# Designing a minibinder against a PilT protein domain protein

The target is a PilT protein domain protein from Spirochaetota.

Target sequence: MIIVLDASGAVEAALDREKGKQILDLLKVADITISPDIFISEATNVFWKYRKFSQFNDEICLKGIEFCINLIDDFVDSNNLWRESYFEGIKNQSSTYDMFYLVTARRNGAMLVTMDKKLNSIAKQYGIPIIEN

Starting binder sequence: MKKTRKELEKELKELYKRAKQIVKDYEEEKRELYKKYLGYPSDPGDSVEPLYAVANSRQEYLEVYLAEYLAEWMPIRVMRKIKRIKEALA

Here is the predicted structure of the unmutated complex.
């Protein structure tokens, strides 16, 4: 089983939130966890926001980012993804950032793991496996 | 995009070396956090309760939580990659 993990799913695990244990358990049984390389930028920015607005300090933010990156086995080069992701963004009236994850999951027959409700809804419409709540 | 047999064999050898170092690094970080929050590390092989039970803040809890999960999970991740390379070499 191949998993595509987005930044929101990784942060859920890094902060030991409600779905974090379930996500980590899925990652342990997966054959490989992959993500588009924009994941690194997004995870970094999520923790930057926690530093700015949620009273996290630099030490925990840097560890959180490191944790998120280390959940990913291989990063897919966004140079290989941007054209299809652009058109999917138009079609679904959604951020192209989200479509990088969708396209990566579809191309690899992967389960998409995300906390984003809209991205989960789009993935379900495409028959892409998601975590059911 | 396919790697040659020679490239895969080189990657496998380097991965075994890196695996030993990764495990050592994360276990050492965990021991240092246990020493920081509980005092001195126990004897090798002793089991220590998760430090989240004694953490005084969310940050202290997350330091221990992240270290424990990485120490447990990273060996599994590395072994998973080794298996994939061996399958490609078969």
């Amino acid at each position: 089983m191949i998993i595509v993990l987005d930044a929101s799913g990784a942060v859920e695990a890094a902060l030991d939130r409600e779905k974090g244990k379930q996500i980590l358990d899925l990652l342990k049984v997966a054959d490989i966890t992959i993500s588009p390389d924009i994941f690194i930028s997004e995870a970094t920015n999520v923790f930057w926001k926690y530093r700015k607005f949620s009273q996290f300090n630099d030490e925990i933010c840097l560890k959180g980012i490191e944790f998120c990156i280390n959940l990913i086995d291989d990063f897919v080069d966004s140079n290989n993804l941007w054209r299809e992701s652009y058109f999917e963004g138009i079609k679904n009236q959604s951020s192209t950032y989200d479509m990088f994850y969708l396209v990566t999951a579809r191309r690899n027959g992967a389960m998409l793991v995300t906390m984003d409700k809209k991205l989960n809804s789009i993935a379900k419409q495409y028959g892409i496996p998601i975590i059911e709540n | 995009m396919k790697k040659t047999r020679k490239e895969l064999e080189k990657e496998l050898k380097e991965l075994y070396k890196r695996a030993k170092q990764i495990v050592k690094d994360y276990e050492e970080e965990k021991r240092e956090l246990y020493k920081k929050y509980l005092g001195y590390p126990s004897d090798p092989g002793d089991s220590v309760e998760p430090l989240y039970a004694v953490a005084n803040s969310r940050q202290e809890y997350l330091e221990v939580y992240l270290a424990e999960y990485l120490a447990e999970w990273m060996p599994i991740r590395v072994m998973r990659k080794i298996k994939r390379i061996k399958e490609a070499l078969a």

Every structure here is computed, and so is every verdict on whether a substitution strengthens, weakens or preserves binding; nothing is measured.

## Along the binder's third helix

Round 1. How does Glu63 to Lys look for binding?

Result: Unremarkable, with predicted binding about the same. Binder Glu63 sits close to the like charge of target Glu59, whereas lysine packs against that residue and forms a salt bridge. The improved charge pairing brings no clear gain, so the starting design remains the running best.

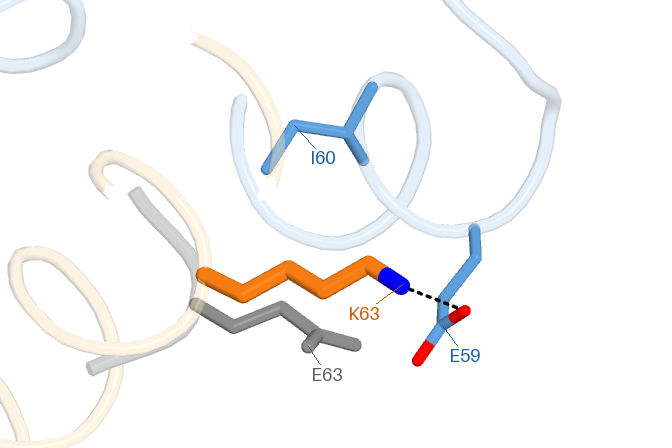
Binder Glu63 to Lys near target Glu59 and Ile60, with the old side chain in gray, the new one in orange and target residues in blue. Here and below, any dashes link polar atoms that lie close in one sampled model; the text counts only contacts that most of the models share.

Round 2. Is Glu72 to Leu likely to harm binding?

Result: No, it is likely beneficial, and this becomes the running best. The glutamate forms a salt bridge with target Lys28, while leucine has no lasting contact with the target. Some packing elsewhere disappears too, so the contacts do not explain the gain. Leucine's strong preference for helices may contribute.

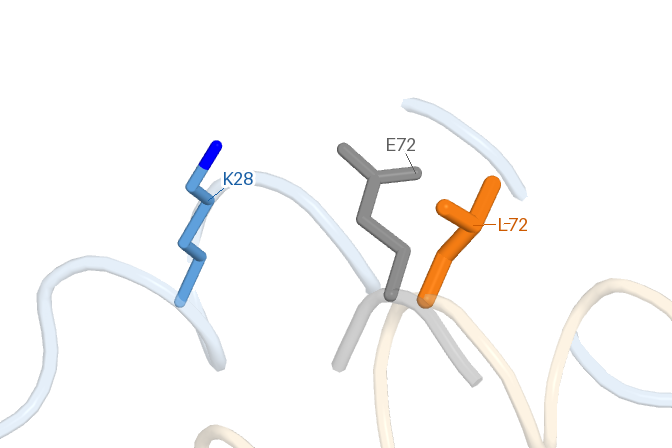
Binder Glu72 to Leu beside target Lys28.

Round 3. Does the Met74 to Tyr variant show higher affinity than the running best?

Result: No, predicted affinity is comparable, and methionine stays. Met74 packs against target Asn70, which tyrosine only grazes. Meanwhile, binder Leu66 and Leu70 gain packing along the same target helix, perhaps offsetting the loss.

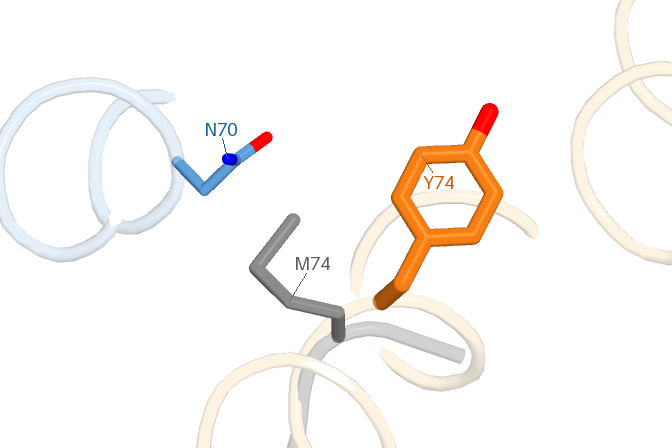
Binder Met74 to Tyr beside target Asn70.

Round 4. Tyr65 to Phe: keep or toss?

Result: Toss; predicted binding worsens. Binder Tyr65 hydrogen bonds to the backbone of target Ala13 and packs against Ala14 and Asp16. Phenylalanine retains only the Asp16 contact. Since it lacks just the hydroxyl, that group probably helps anchor the ring.

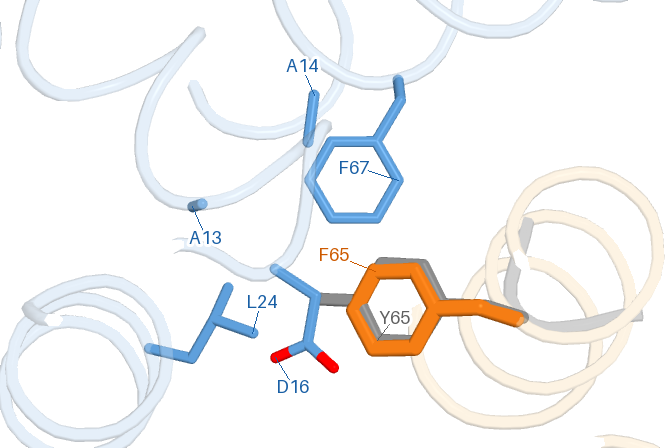
Binder Tyr65 to Phe among target Ala13, Ala14, Asp16, Leu24 and Phe67.

Round 5. How does Ile76 to Tyr look for binding?

Result: Neutral, with little predicted change, so isoleucine stays. Ile76 hardly reaches target Lys28, while tyrosine packs against it and hydrogen bonds to its backbone. Binder Arg80 loses its own bond to that backbone, so this may simply be an exchange of partners.

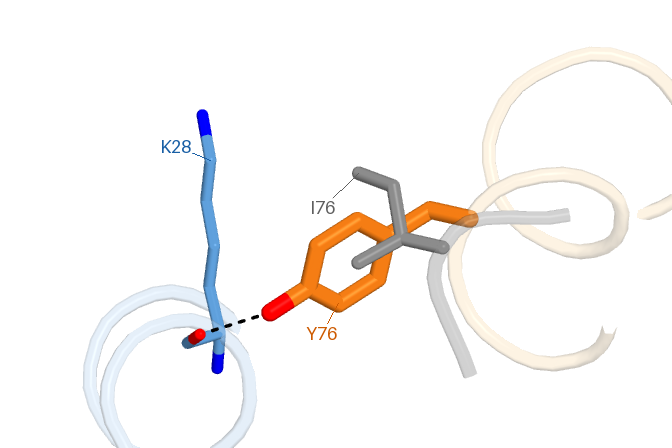
Binder Ile76 to Tyr beside target Lys28.

## The patch around target Ala13 and Asp16

Round 6. Is Tyr65 to Gln likely to hurt binding?

Result: Yes, the predicted loss is large, and tyrosine stays. The model cannot place this variant on the target with confidence, so there are no new contacts to compare. Glutamine can donate hydrogen bonds, but it is shorter and lacks the ring that rests on target Ala14 and Asp16, which may be why it fares poorly.

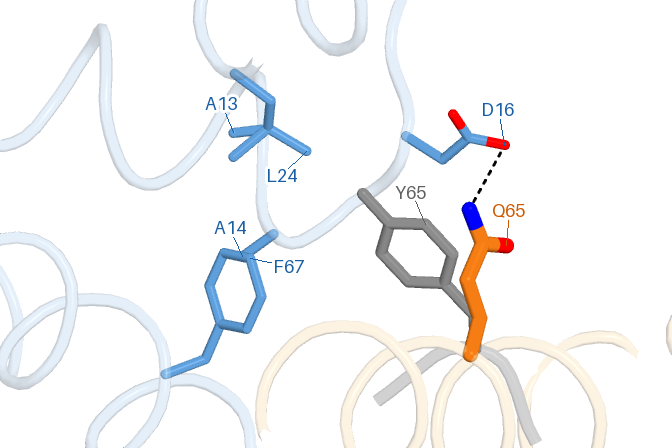
Binder Tyr65 to Gln near target Ala13, Ala14 and Asp16.

Round 7. Does Tyr65 to Arg enhance affinity over the running best?

Result: No, predicted affinity is diminished, and the substitution is dropped. Arginine hydrogen bonds to the backbone of target Ala13 and Ala14, packs against Asp16 and forms a salt bridge with it. However, it loses tyrosine's packing on Ala14. Together, the variants here suggest a need for both a rigid ring and a hydrogen bond donor.

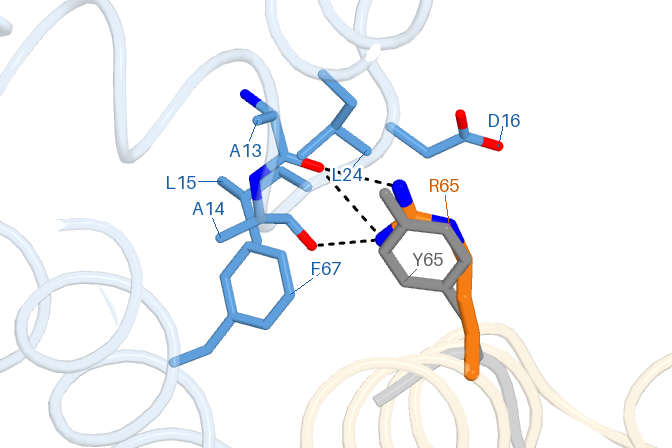
Binder Tyr65 to Arg near target Ala13, Ala14, Leu15 and Asp16.

## The first helix and the region around target Glu59

Round 8. Tyr26 to Phe: keep it or toss it?

Result: Keep; predicted binding improves, giving a new running best that also carries Leu72. Neither residue at this position in the binder's first helix makes steady contact with the target. Elsewhere, binder Gln59 gains a hydrogen bond to the backbone of target Asn57, and binder Leu66 gains packing on target Ala14 and Gly64, though binder Arg77 loses its salt bridge to target Asp73. The benefit is probably indirect, perhaps through how the binder's helices settle together.

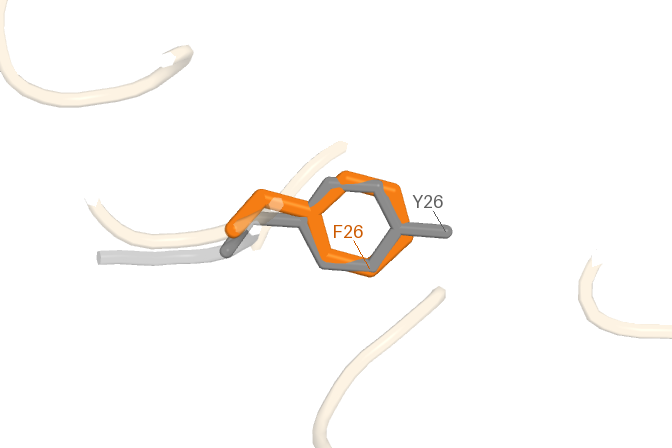
Binder Tyr26 to Phe, with no target residue close enough to be drawn.

Round 9. With Leu72 and Phe26 in place, how does Glu63 to Lys look?

Result: Promising; predicted binding improves, and lysine joins the running best. The glutamate packs on target Ile60 but lies near the negative charge of Glu59. Lysine keeps the Ile60 contact, adds packing on target Glu59 and target Lys63, and forms a salt bridge with Glu59. The same substitution is neutral in round 1, so its value appears to depend on the rest of the binder.

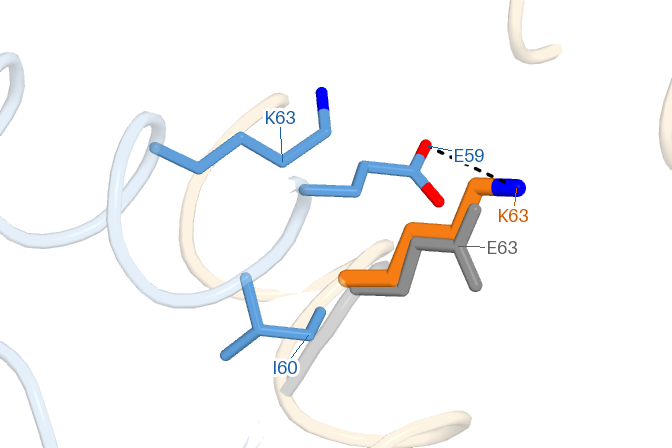
Binder Glu63 to Lys among target Glu59, Ile60 and Lys63.

Round 10. Is Glu29 to Ser likely to be harmful to binding?

Result: No, it is likely neutral, and glutamate stays. In the first helix, Glu29 forms a salt bridge with target Lys63 but also sits near target Glu59. The short serine engages neither, so losing an attraction and a repulsion together may roughly cancel out.

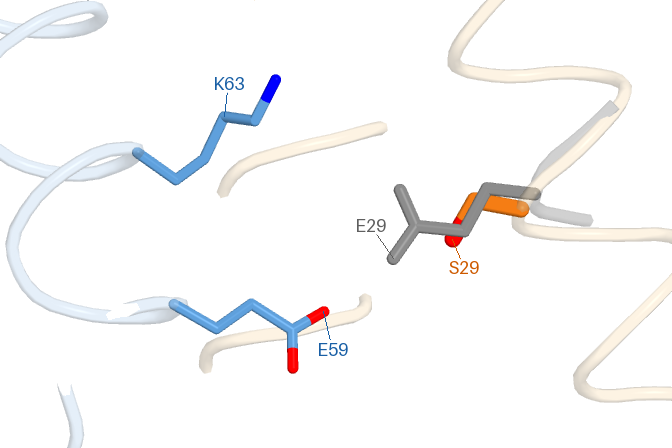
Binder Glu29 to Ser near target Glu59 and Lys63.

## The binder's N-terminal loop

Round 11. Does the Lys3 to Pro variant bind more tightly than the running best?

Result: No, it is predicted to bind about as well, and lysine stays. Lys3 forms a salt bridge with target Asp74, and proline leaves no lasting contact in its place. A charge pair so near the end of the chain may be too mobile to contribute much.

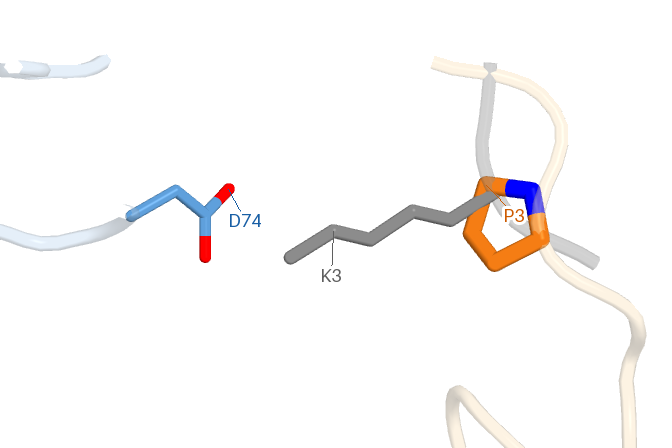
Binder Lys3 to Pro near target Asp74.

## The target helix from Glu59 to Asn70

Round 12. Leu70 to Asn: keep or toss?

Result: Toss; predicted binding falls sharply. In the third helix, Leu70 packs against target Glu66, Phe67 and Asn70. The asparagine merely brushes the latter two, and binder Trp73 loses its hydrogen bond to the backbone of target Asn70. A polar amide is probably a poor replacement for a hydrophobic side chain beside the Phe67 ring.

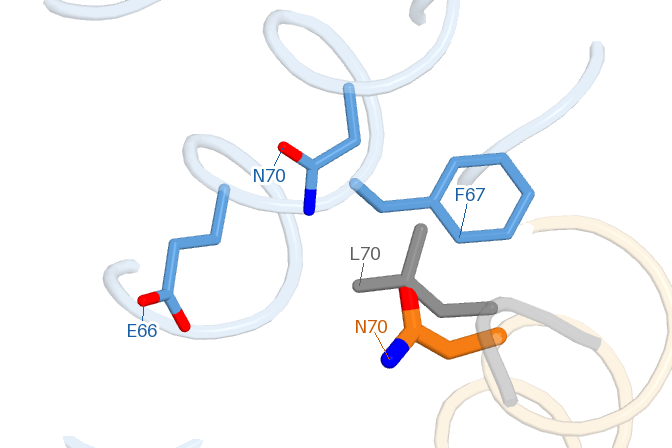
Binder Leu70 to Asn facing target Glu66, Phe67 and Asn70.

Round 13. How does binder Lys63 to Val look for binding?

Result: Poor; predicted binding deteriorates greatly, and lysine stays. Valine still packs on target Ile60 but gives up the Glu59 salt bridge and the packing on target Glu59 and Lys63. Binder Lys36 picks up a bridge to Glu59 without rescuing the design. Valine's short reach and weaker helix preference may both count against it.

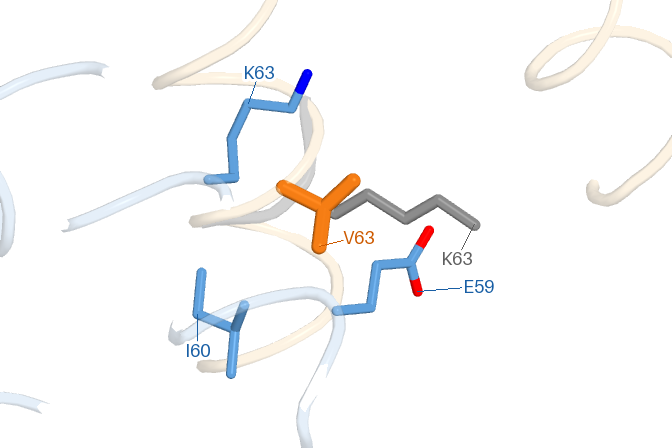
Binder Lys63 to Val among target Glu59, Ile60 and Lys63.

Round 14. Is Ile22 to Val likely to damage binding?

Result: No, little change is expected, and isoleucine stays. From the first helix, Ile22 only skims target Glu66 and Asn70, and the smaller valine holds no steady contact. There seems to be little to lose by trimming this side chain.

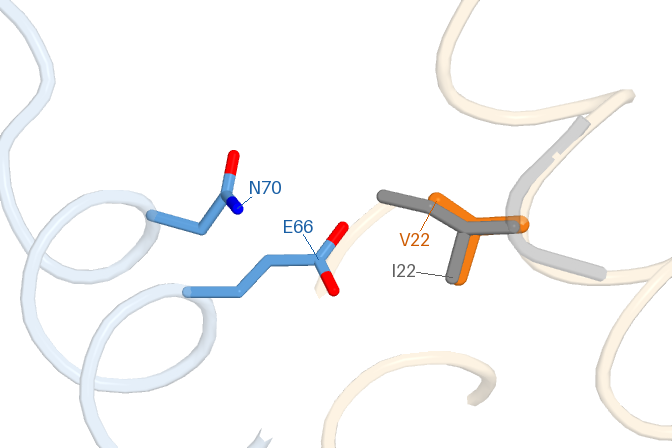
Binder Ile22 to Val near target Glu66 and Asn70.

Round 15. Does Met74 to Arg raise affinity above the running best?

Result: No, predicted affinity is much lower, so methionine stays. Arginine trades packing on target Asn70 for a salt bridge with Glu66, and binder Arg18 loses its hydrogen bond to that same asparagine. Since tyrosine is tolerated in round 3 with little Asn70 contact, the added charge, perhaps repelling Arg18, is a likelier cause than the lost packing.

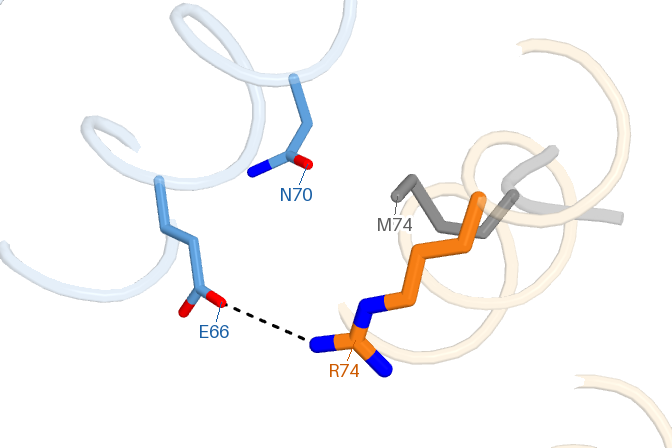
Binder Met74 to Arg near target Glu66 and Asn70.

Round 16. Leu70 to Trp: one to keep or to toss?

Result: Toss; binding is predicted to be far weaker. Tryptophan still packs on target Glu66 and Phe67 but loses leucine's contact with Asn70, while binder Leu66 loses its packing on target Gly64. The bulky ring may keep the helices from seating closely.

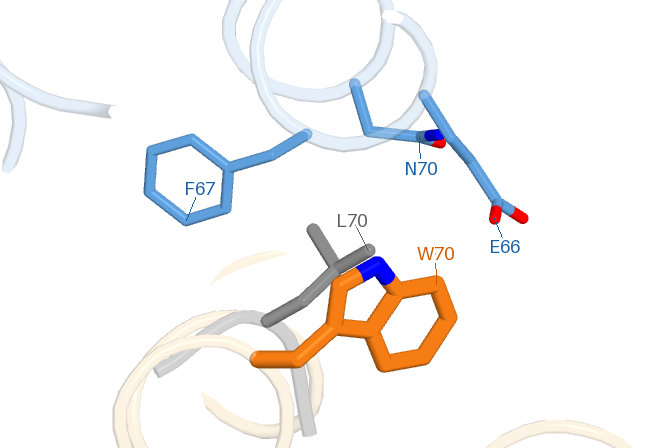
Binder Leu70 to Trp facing target Glu66, Phe67 and Asn70.

Round 17. How does Leu70 to Ile look for binding?

Result: Poor, with a large predicted drop, so leucine stays. Isoleucine also keeps target Glu66 and Phe67 and loses Asn70. It matches leucine in size and hydrophobicity but branches closer to the backbone, which suggests that this site demands a particular shape.

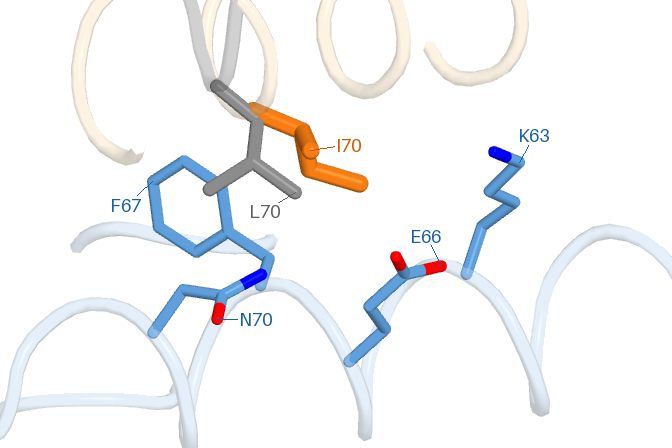
Binder Leu70 to Ile near target Lys63, Glu66, Phe67 and Asn70.

## The target strands around Ile32 and Asp74

Round 18. Is Met1 to Tyr likely to weaken binding?

Result: No, it is likely neutral, and methionine stays. At the tip of the binder's opening loop, Met1 rests on target Asp74, whereas tyrosine packs on Ile32 and Ile34. Those hydrophobic partners suit a ring, but a flexible chain end may gain little from them.

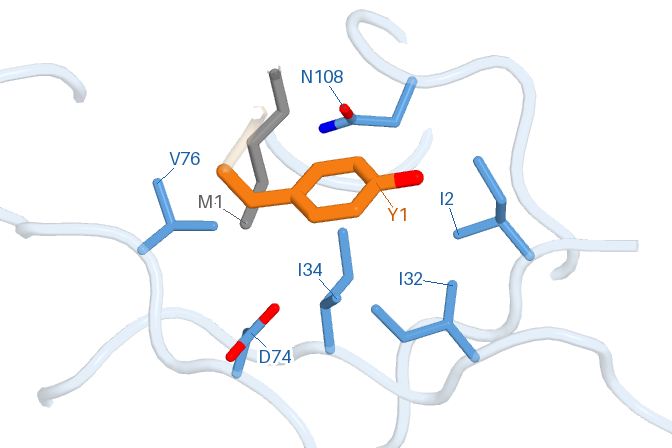
Binder Met1 to Tyr near target Ile32, Ile34 and Asp74.

## What this target wants from a binder

The best design overall comes from round 9 and carries Tyr26 to Phe, Glu63 to Lys and Glu72 to Leu. It is predicted to bind far better than the starting design, with a confidently modelled interface.

Final binder sequence: MKKTRKELEKELKELYKRAKQIVKDFEEEKRELYKKYLGYPSDPGDSVEPLYAVANSRQEYLKVYLAEYLALWMPIRVMRKIKRIKEALA

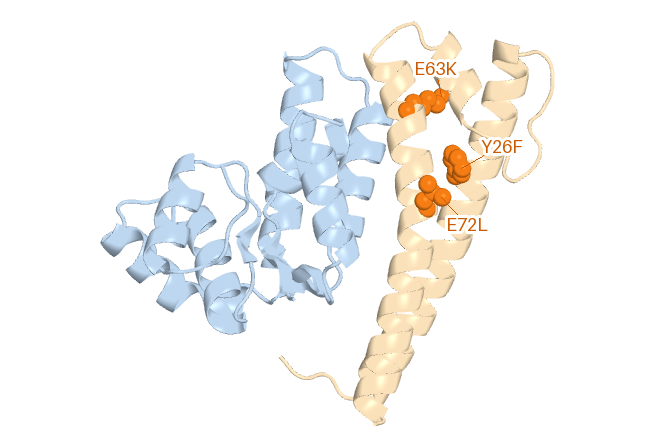
The whole final complex, with the target in pale blue, the binder in pale orange and side chains that differ from the start as orange spheres.

The binder's third helix carries most of the interface. There the predictions favor tyrosine at 65, with ring and hydroxyl against target Ala13, Ala14 and Asp16; leucine at 70, fitted against target Glu66, Phe67 and Asn70; and a long, positive lysine at 63, paired with target Glu59. Position 74 accepts uncharged methionine or tyrosine. Away from direct contact, phenylalanine at 26 and leucine at 72 are preferred.

Binder Leu62, Leu66, Tyr69 and Trp73 supply further hydrophobic packing, while Arg77, Arg80 and Arg84 meet target Asp73 and Asp74, though these positions go untested. Binder positions 1, 3, 22, 29 and 76 tolerate the substitutions tried.

The predictions argue against replacing Tyr65, changing the shape or polarity of Leu70, or placing valine at 63 or arginine at 74. Above all, they favor preserving a close fit, because a new salt bridge does not reliably make up for disturbing it.